Engineer: A glutamate on a strand of the target, a DUF952 domain-containing protein from the Terrabacteria group, meets three consecutive residues of our starting antibody Fv.

The target is: MAFDRSATGLMHSTFHLVPRDTWLAREAGVLPAEPYVAASLVTEGFVHCTDGLDELGPTFDRHYSSDPAAFFALTIDLDALDVPWRFDAPGSPYPHIYGPIIRSAILYCSRVDRTPDGRFAGLEPVSEHS

The starting design is: VH: EVQLLESGPELVRLGASVKVSCKASGYTFTGYYMYWVKQSHGKSLEWIGYIYPNDDFTSYNQKFKGKATLTVDKSSSTAFMHLNSLTSEDSAVYYCARSGTTNSTRYPMAYWGQGTSVTVSS VL: DIVMTQAAPSVPVTPGESVSISCRSSKSLYHPLFGNMLYWFLQRPGQSPQLLIYRASNRVSGVPDRFSGSGSGTAFTLRISKVEAEDVGVYYCMQQDGDLYTFGGGTKLDVK

A model of the two together, with the target as the first chain:
């Protein structure tokens, strides 16, 4: 079994970074009811996640600082998932979710704010359909 | 010194449109959220929406979607609110307001313009 | 839709006394990352609104320390100790839910 972080006494939540336009159904203004299917689930077999705000910034910078798209961070309740998830290495802050994410497991949606050079500058609260 | 100077009073006809401006000075315009707020005579405040000039990201109160459109002109450090299809319910004072710190909506509406009176006449 | 209720439309007060203004929301305003997303404004007669308190209890720089905010979840209070004549006006609470905002109906402070 992959490393489980539930023993810390904290809520079992994690972050998933997604391009804003991929996440929103802008023309309709209404998010789909179907479970969320991240691109990596199709291409790699799992959804990438990051535990902790202090790990999220470096993760964003490594992968997306040069990407001009606007990004959201989804806060996901790992205990609410109907698909398996695990840490694939001891001490890793990166849980992997092996399936689509039901909408009820997505607790919050936050906008990634950026410095002028594209680096992570923090999270701002947004609604999931804005 | 942070200043938000709104355009002057507007007297407009039913069914027409109006564009209210908010000229910002004393800070880096693109780094702060700009909010718009309506206050009808004798009534509470209503949030209309905001715009982040850095990337034109907007959020609207559902009540004002289709009624109000928020834009910015970065070169003149000016925010705009366009109201269409005016009715008597649109008669109000309209305020612009800036966030209190950079890159944050969690410190909203810390600096306010003087307000623009819009009167819709038949 | 979140409803913000300020049950008292007016509160009388004598200068030098303390007063509390209440605000309730129909839904918890607590965000585990950002705290309680509740704000207090004062609008003095003939003036633009002024932000006093952000995120329930944080006083804006330059606001006198006689103003304090408290509460959590669905119930919030603005306390004004040793009320002064300049404190006259209408006090509004406002909630933030994600990137959306809703004001309460306002409470007029009626200074005798």
């Amino acid at each position: 079994m992959a490393f489980d972080r539930s023993a810390t006494g904290l809520m079992h939540s994690t972050f998933h970074l997604v391009p804003r336009d991929t996440w929103l159904a802008r023309e309709a203004g209404v998010l789909p009811a179907e479970p969320y299917v991240a691109a990596s689930l199709v291409t790699e077999g799992f959804v990438h996640c990051t535990d902790g705000l202090d790990e999220l910034g470096p993760t964003f910078d490594r992968h997306y600082s040069s990407d001009p798209a606007a990004f959201f961070a989804l806060t996901i309740d790992l205990d609410a998932l109907d698909v398996p998830w695990r840490f694939d290495a001891p001490g890793s802050p990166y849980p992997h979710i092996y399936g689509p994410i039901i909408r009820s497991a997505i607790l919050y949606c936050s906008r990634v704010d950026r410095t002028p050079d594209g680096r992570f500058a923090g999270l701002e609260p947004v609604s999931e359909h804005s | 010194e942070v200043q938000l100077l709104e355009s002057g009073p507007e007297l407009v006809r039913l069914g027409a449109s109006v564009k209210v401006s908010c000229k910002a000075s004393g800070y880096t315009f693109t780094g702060y959220y700009m909010y718009w707020v309506k206050q009808s005579h004798g009534k509470s405040l209503e949030w209309i929406g905001y715009i982040y000039p850095n990337d034109d990201f907007t959020s609207y109160n559902q009540k004002f979607k289709g009624k109000a459109t928020l834009t910015v002109d970065k070169s003149s450090s000016t925010a705009f609110m366009h109201l269409n299809s005016l009715t008597s319910e649109d008669s109000a004072v309209y305020y612009c307001a800036r966030s209190g710190t950079t890159n944050s909506t969690r410190y909203p509406m810390a600096y306010w313009g003087q307000g623009t009176s819009v009167t819709v006449s038949s | 839709d979140i409803v913000m209720t300020q049950a008292a439309p007016s509160v009388p007060v004598t200068p030098g006394e303390s007063v509390s203004i209440s605000c309730r929301s129909s839904k918890s305003l607590y965000h585990p990352l950002f705290g309680n997303m509740l704000y207090w404004f004062l609008q003095r007669p003939g003036q633009s609104p002024q932000l006093l308190i952000y995120r329930a209890s944080n006083r804006v720089s330059g606001v006198p320390d006689r103003f304090s905010g408290s509460g959590s979840g669905t119930a919030f209070t603005l306390r004004i100790s040793k009320v002064e004549a300049e404190d006259v006006g209408v006090y509004y609470c406002m909630q933030q839910d994600g990137d959306l905002y809703t004001f309460g109906g306002g409470t007029k402070l009626d200074v005798k």

Analyst: That is Glu124, contacted by VH Ser104, Thr105 and Arg106. Every structure and binding effect here is inferred by computation, not observed. Numbering runs sequentially along each chain; antibody residues are marked VH or VL, and the rest are the target's.

Engineer: VL Asp99 in CDR-L3 rests on Val126 and hydrogen-bonds to Ser127 and Ser130. What does D99E do?

Analyst: It gives a poorer predicted binder with no reliable placement, so the start remains the working design. The extra methylene may push the carboxylate past the serines.

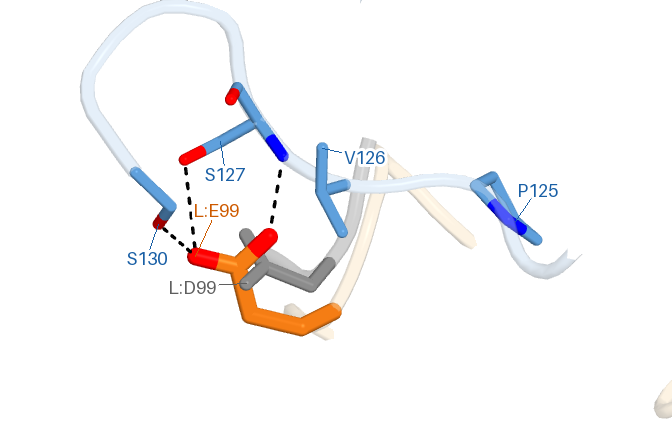
VL D99E near Val126, Ser127 and Ser130, with the old side chain gray, the new one orange and target residues blue. In every panel, a dashed line is a polar contact in that particular model; a bond that most other predictions lack is treated as absent in the text.

Engineer: What about VH R106S/P108S with VL P32E? In CDR-H3, VH Arg106 forms a salt bridge with Glu124 and touches Pro125, while VH Pro108 has no steady contact. VL Pro32 lies against Tyr108.

Analyst: The modelled interaction gets stronger, and all three carry forward. VH Ser106 hydrogen-bonds to Asp113, VH Ser108 to Glu124, and VL Glu32 to Tyr108. The pose shifts: VH Tyr35 replaces VH Tyr33 as Arg111's hydrogen-bond partner, and VH Asp55 pairs with Arg20. This wider polar network may explain the gain, though no substitution is isolated.

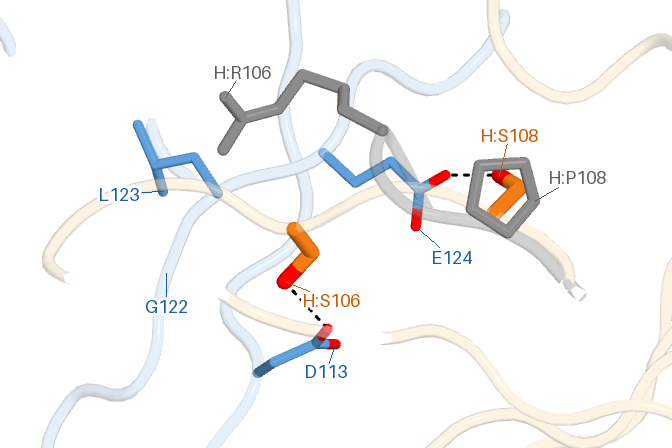
VH R106S/P108S near Asp113 and Glu124, with the old binder laid onto the new pose.

Engineer: And VH S104R/T105S with VL F34R? VH Ser104 grazes Phe120, Gly122 and Leu123, and VH Thr105 grazes Ala121. VL Phe34 covers Leu123, Glu124 and Pro125.

Analyst: A large predicted loss, with no dependable pose. Two bulky, charged arginines probably suit this mostly nonpolar stretch badly.

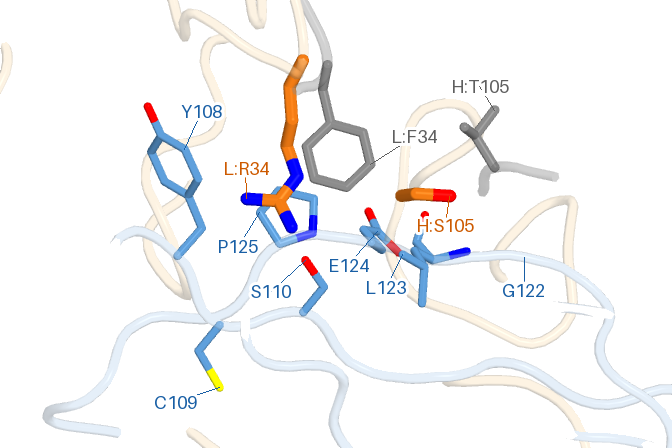
VL F34R and VH T105S near Leu123, Glu124 and Pro125, laid onto the earlier design's pose.

Engineer: Neither VH Tyr32 nor VH Met109 touches the target steadily. How does Y32M/M109F fare?

Analyst: It is a better predicted binder and becomes the working design. VH Met32 only brushes Arg114, and VH Phe109 has no steady contact. Elsewhere, VH Asn54 gains a hydrogen bond to the Pro68 backbone and VH Thr101 settles against Ala121, so the effect may be indirect, through loop positioning.

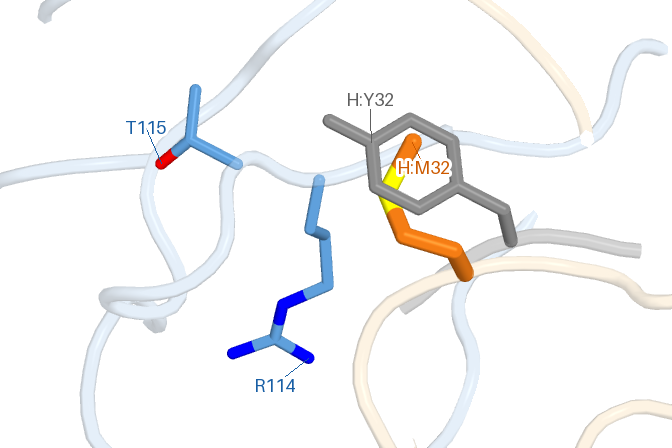
VH Y32M beside Arg114 and Thr115.

Engineer: With VH Thr101 now against Ala121, what does T101I do alone?

Analyst: It brings a predicted gain and is kept. Isoleucine touches the same alanine, and a larger, wholly nonpolar side chain plausibly matches that methyl group better than one bearing a hydroxyl.

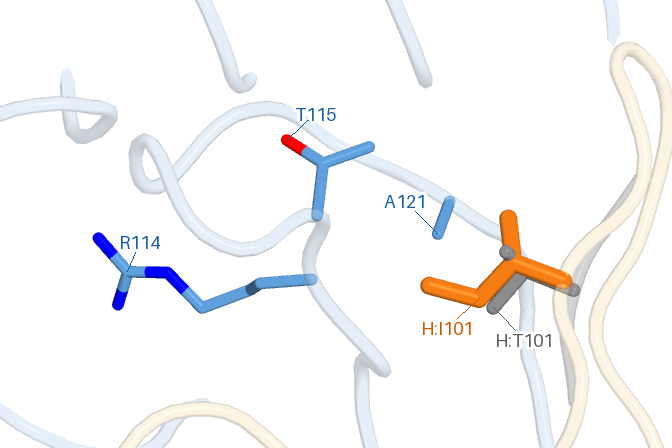
VH T101I near Thr115 and Ala121.

Engineer: Take VH G31Q/F57D. VH Gly31 skims Arg114, and VH Phe57 in CDR-H2 leans on the helix residues Arg20 and Leu24.

Analyst: The modelled interaction gets much weaker, and the placement is uncertain. Aspartate could in principle pair with Arg20, but cannot cover Leu24 as a ring does. Lost packing is a likely cause, though the glutamine may contribute.

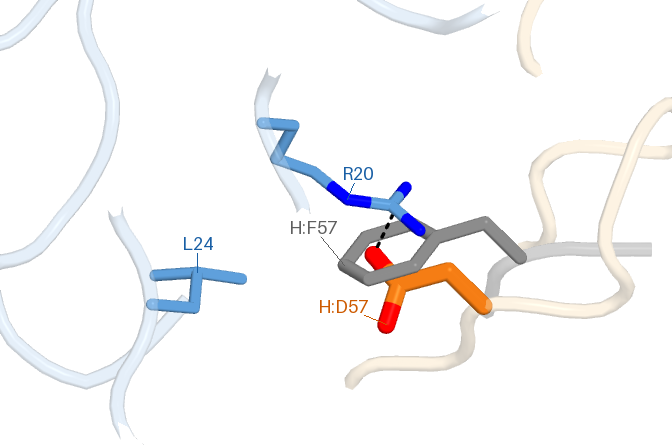
VH F57D beside Arg20 and Leu24.

Engineer: What of VH Y33F/Y50L/F57M? VH Tyr33 lies against Arg111, VH Tyr50 just reaches it, and VH Phe57 sits on the helix.

Analyst: This variant is a far poorer predicted binder, without a trustworthy pose. Removing two rings and both tyrosine hydroxyls may undo the fit around the target's arginines, but the effects cannot be separated.

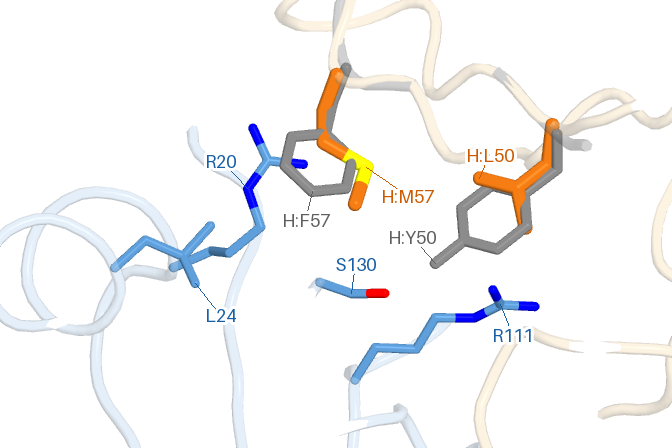
VH Y50L/F57M near Arg20, Leu24 and Arg111.

Engineer: How about VH I101T with VL E32M? The isoleucine touches Ala121, and the glutamate lies against Tyr108 and hydrogen-bonds to it.

Analyst: The result is a predicted loss. VH Thr101 still meets Ala121, while VL Met32 touches Met11 and Tyr108 without the hydrogen bond. VH Asn54 also loses its bond to Pro68. Undoing the favorable isoleucine substitution probably accounts for some of the cost.

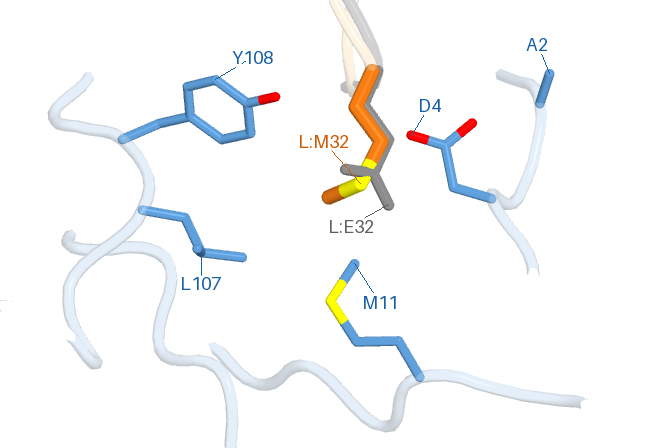
VL E32M near Met11 and Tyr108.

Engineer: And at those same contacts, VH I101D with VL E32L?

Analyst: Here the predicted loss is large. VH Asp101 hardly reaches Ala121, VL Leu32 stays on Tyr108 with a hydrogen bond from its own backbone, and a salt bridge between VL Arg55 and Glu124 disappears. The trend suggests VH position 101 prefers nonpolar over polar over acidic, although the VL substitution confounds it.

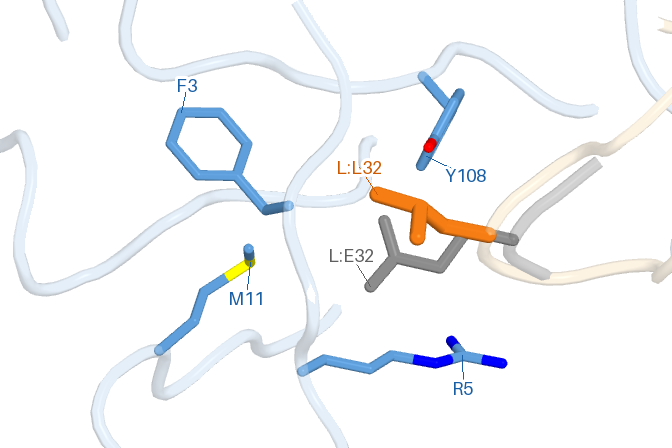
VL E32L near Met11 and Tyr108.

Engineer: VH Gly31 still only skims Arg114. What happens with G31E?

Analyst: Predicted binding is about unchanged, so glycine stays. The glutamate rests on Pro116 and forms no salt bridge with Arg114, while VH Asn54 loses its Pro68 bond. These changes may cancel.

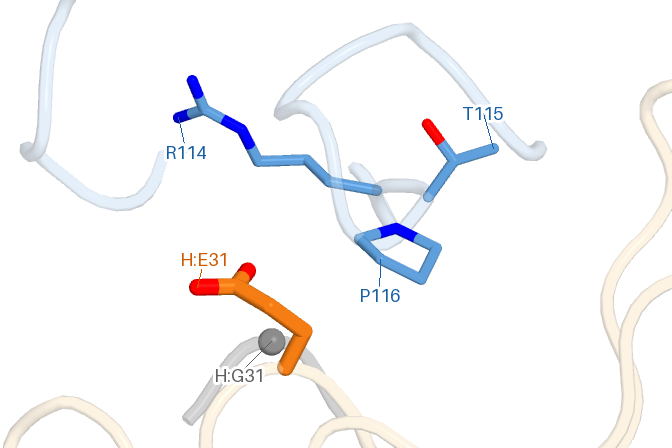
VH G31E beside Arg114, Thr115 and Pro116.

Engineer: Consider VH Y33H with VL F34L. The tyrosine contacts Arg111, and the phenylalanine spans Leu123 to Pro125.

Analyst: The modelled interaction gets weaker. VH His33 keeps Arg111, but VL Leu34 reaches only Pro125, and VL Glu32 loses its bond to Tyr108. Reduced coverage by leucine is a plausible cause, though the histidine may matter too.

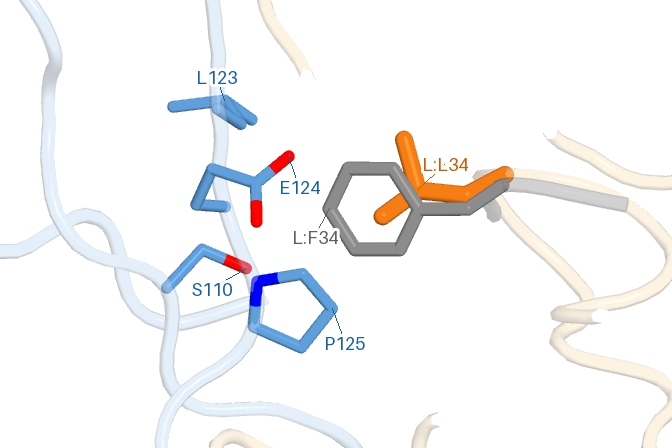
VL F34L near Leu123, Glu124 and Pro125.

Engineer: What does VL F34Y/G98F do? It changes that same phenylalanine and a glycine lightly touching Pro125, Val126 and Ser127.

Analyst: It makes a much poorer predicted binder. VL Tyr34 hydrogen-bonds to Ser110 and keeps Leu123 and Pro125, though not Glu124, while VL Phe98 lies along Pro125 to Ser127. These contacts do not explain so large a loss.

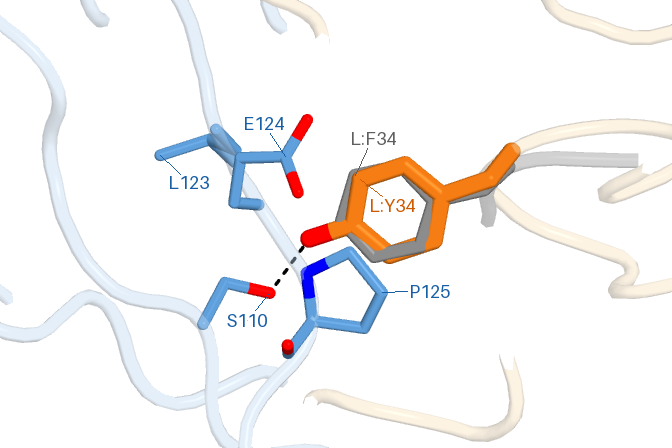
VL F34Y near Ser110, Leu123 and Pro125.

Engineer: And VH G31L/D56G? VH Gly31 has its faint Arg114 contact, and VH Asp56 has no stable partner on the target.

Analyst: That is a predicted gain, and both join the working design. VH Leu31 rests on Pro68, while VH Gly56 makes no steady contact. More of CDR-H1 engages, with VH Tyr27 on Pro116 and VH Met32 on Thr115 and Pro116. Nonpolar packing on the prolines probably helps, though the glycine could contribute indirectly.

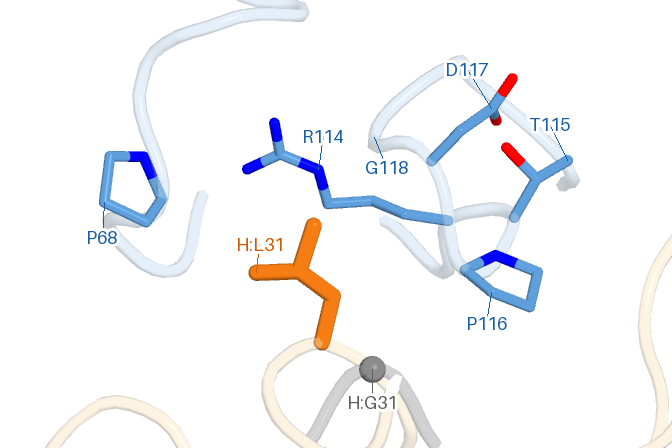
VH G31L near Pro68, Thr115 and Pro116.

Engineer: How does VH Y27E/Y35V/Y52F fare? VH Tyr27 touches Pro116, and VH Tyr35 hydrogen-bonds to Arg111. VH Tyr52 bonds to the Pro68 backbone and contacts Ala70.

Analyst: The modelled interaction becomes far weaker. VH Glu27 and VH Val35 lose steady contact, and VH Phe52 touches Ala69 and Ala70 but lacks the bonding hydroxyl. Giving up both hydrogen bonds and the proline contact together is the likely reason.

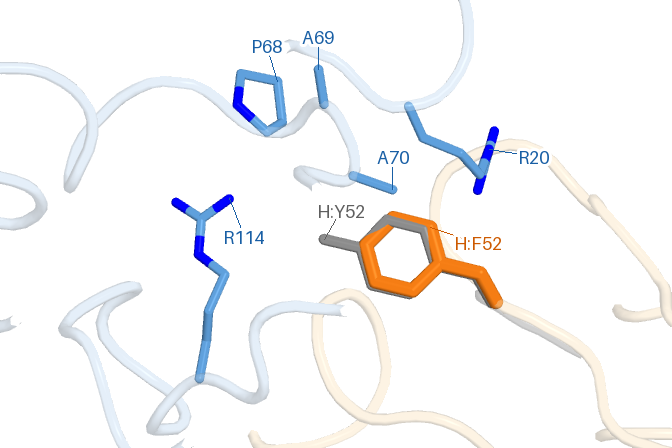
VH Y52F beside Pro68, Ala69 and Ala70.

Engineer: VL Leu33 sits against Phe15. What about L33T?

Analyst: Predicted binding stays about level, and leucine is retained. VL Thr33 hydrogen-bonds to Tyr108, but VL Glu32 loses its own bond there and VL Phe34 loses contact with Glu124. It looks like an even trade.

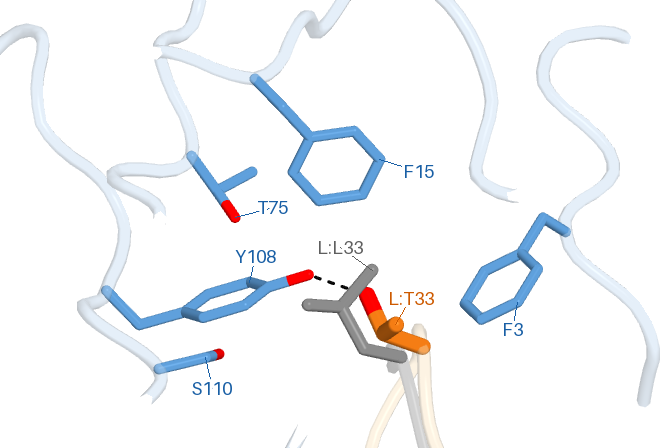
VL L33T near Phe15 and Tyr108.

Engineer: Which design comes out best overall?

Analyst: The one carrying VH G31L/Y32M/D56G/T101I/R106S/P108S/M109F and VL P32E. It is a far better predicted binder than the start, with a confidently modelled interface.

Its sequence is: VH: EVQLLESGPELVRLGASVKVSCKASGYTFTLMYMYWVKQSHGKSLEWIGYIYPNDGFTSYNQKFKGKATLTVDKSSSTAFMHLNSLTSEDSAVYYCARSGITNSTSYSFAYWGQGTSVTVSS VL: DIVMTQAAPSVPVTPGESVSISCRSSKSLYHELFGNMLYWFLQRPGQSPQLLIYRASNRVSGVPDRFSGSGSGTAFTLRISKVEAEDVGVYYCMQQDGDLYTFGGGTKLDVK

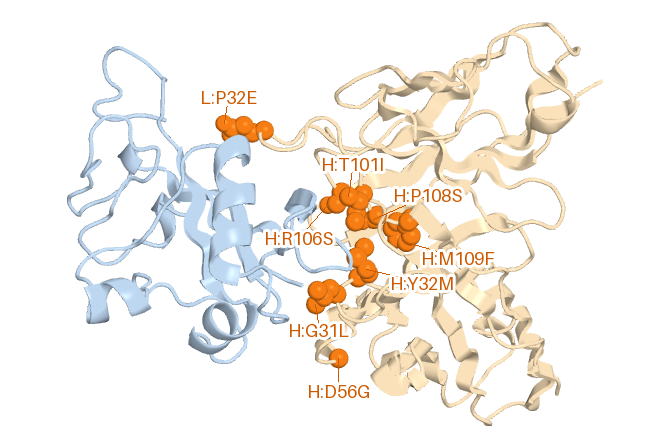
The whole final complex, with the target pale blue, the binder pale orange and side chains that differ from the start as orange spheres.

Engineer: So what does this target want from a binder?

Analyst: The predictions favor polar partners for its charged residues. Glu124 takes VH Ser108, VL Arg55 and VL Gln96; Asp113 takes VH Ser106; and Arg20 takes VH Asp55. Tyrosines at VH 35 and 52 supply hydrogen bonds to Arg111 and the Pro68 backbone, as VL Glu32 does to Tyr108 and VL Asp99 to Ser127.

Around these, they favor nonpolar cover: isoleucine at VH 101 on Ala121, hydrophobic CDR-H1 side chains on Pro68 and Pro116, and phenylalanines at VH 57 on the helix and VL 34 over Leu123 to Pro125. Only the isoleucine's gain is isolated; the other packing preferences rest on combined substitutions.

They disfavor lengthening VL Asp99, stripping out the contacting tyrosines, and placing charge at VH 57, VH 101 or VL 34. Extra contacts alone, as with a ring at VL 98, do not ensure a predicted gain.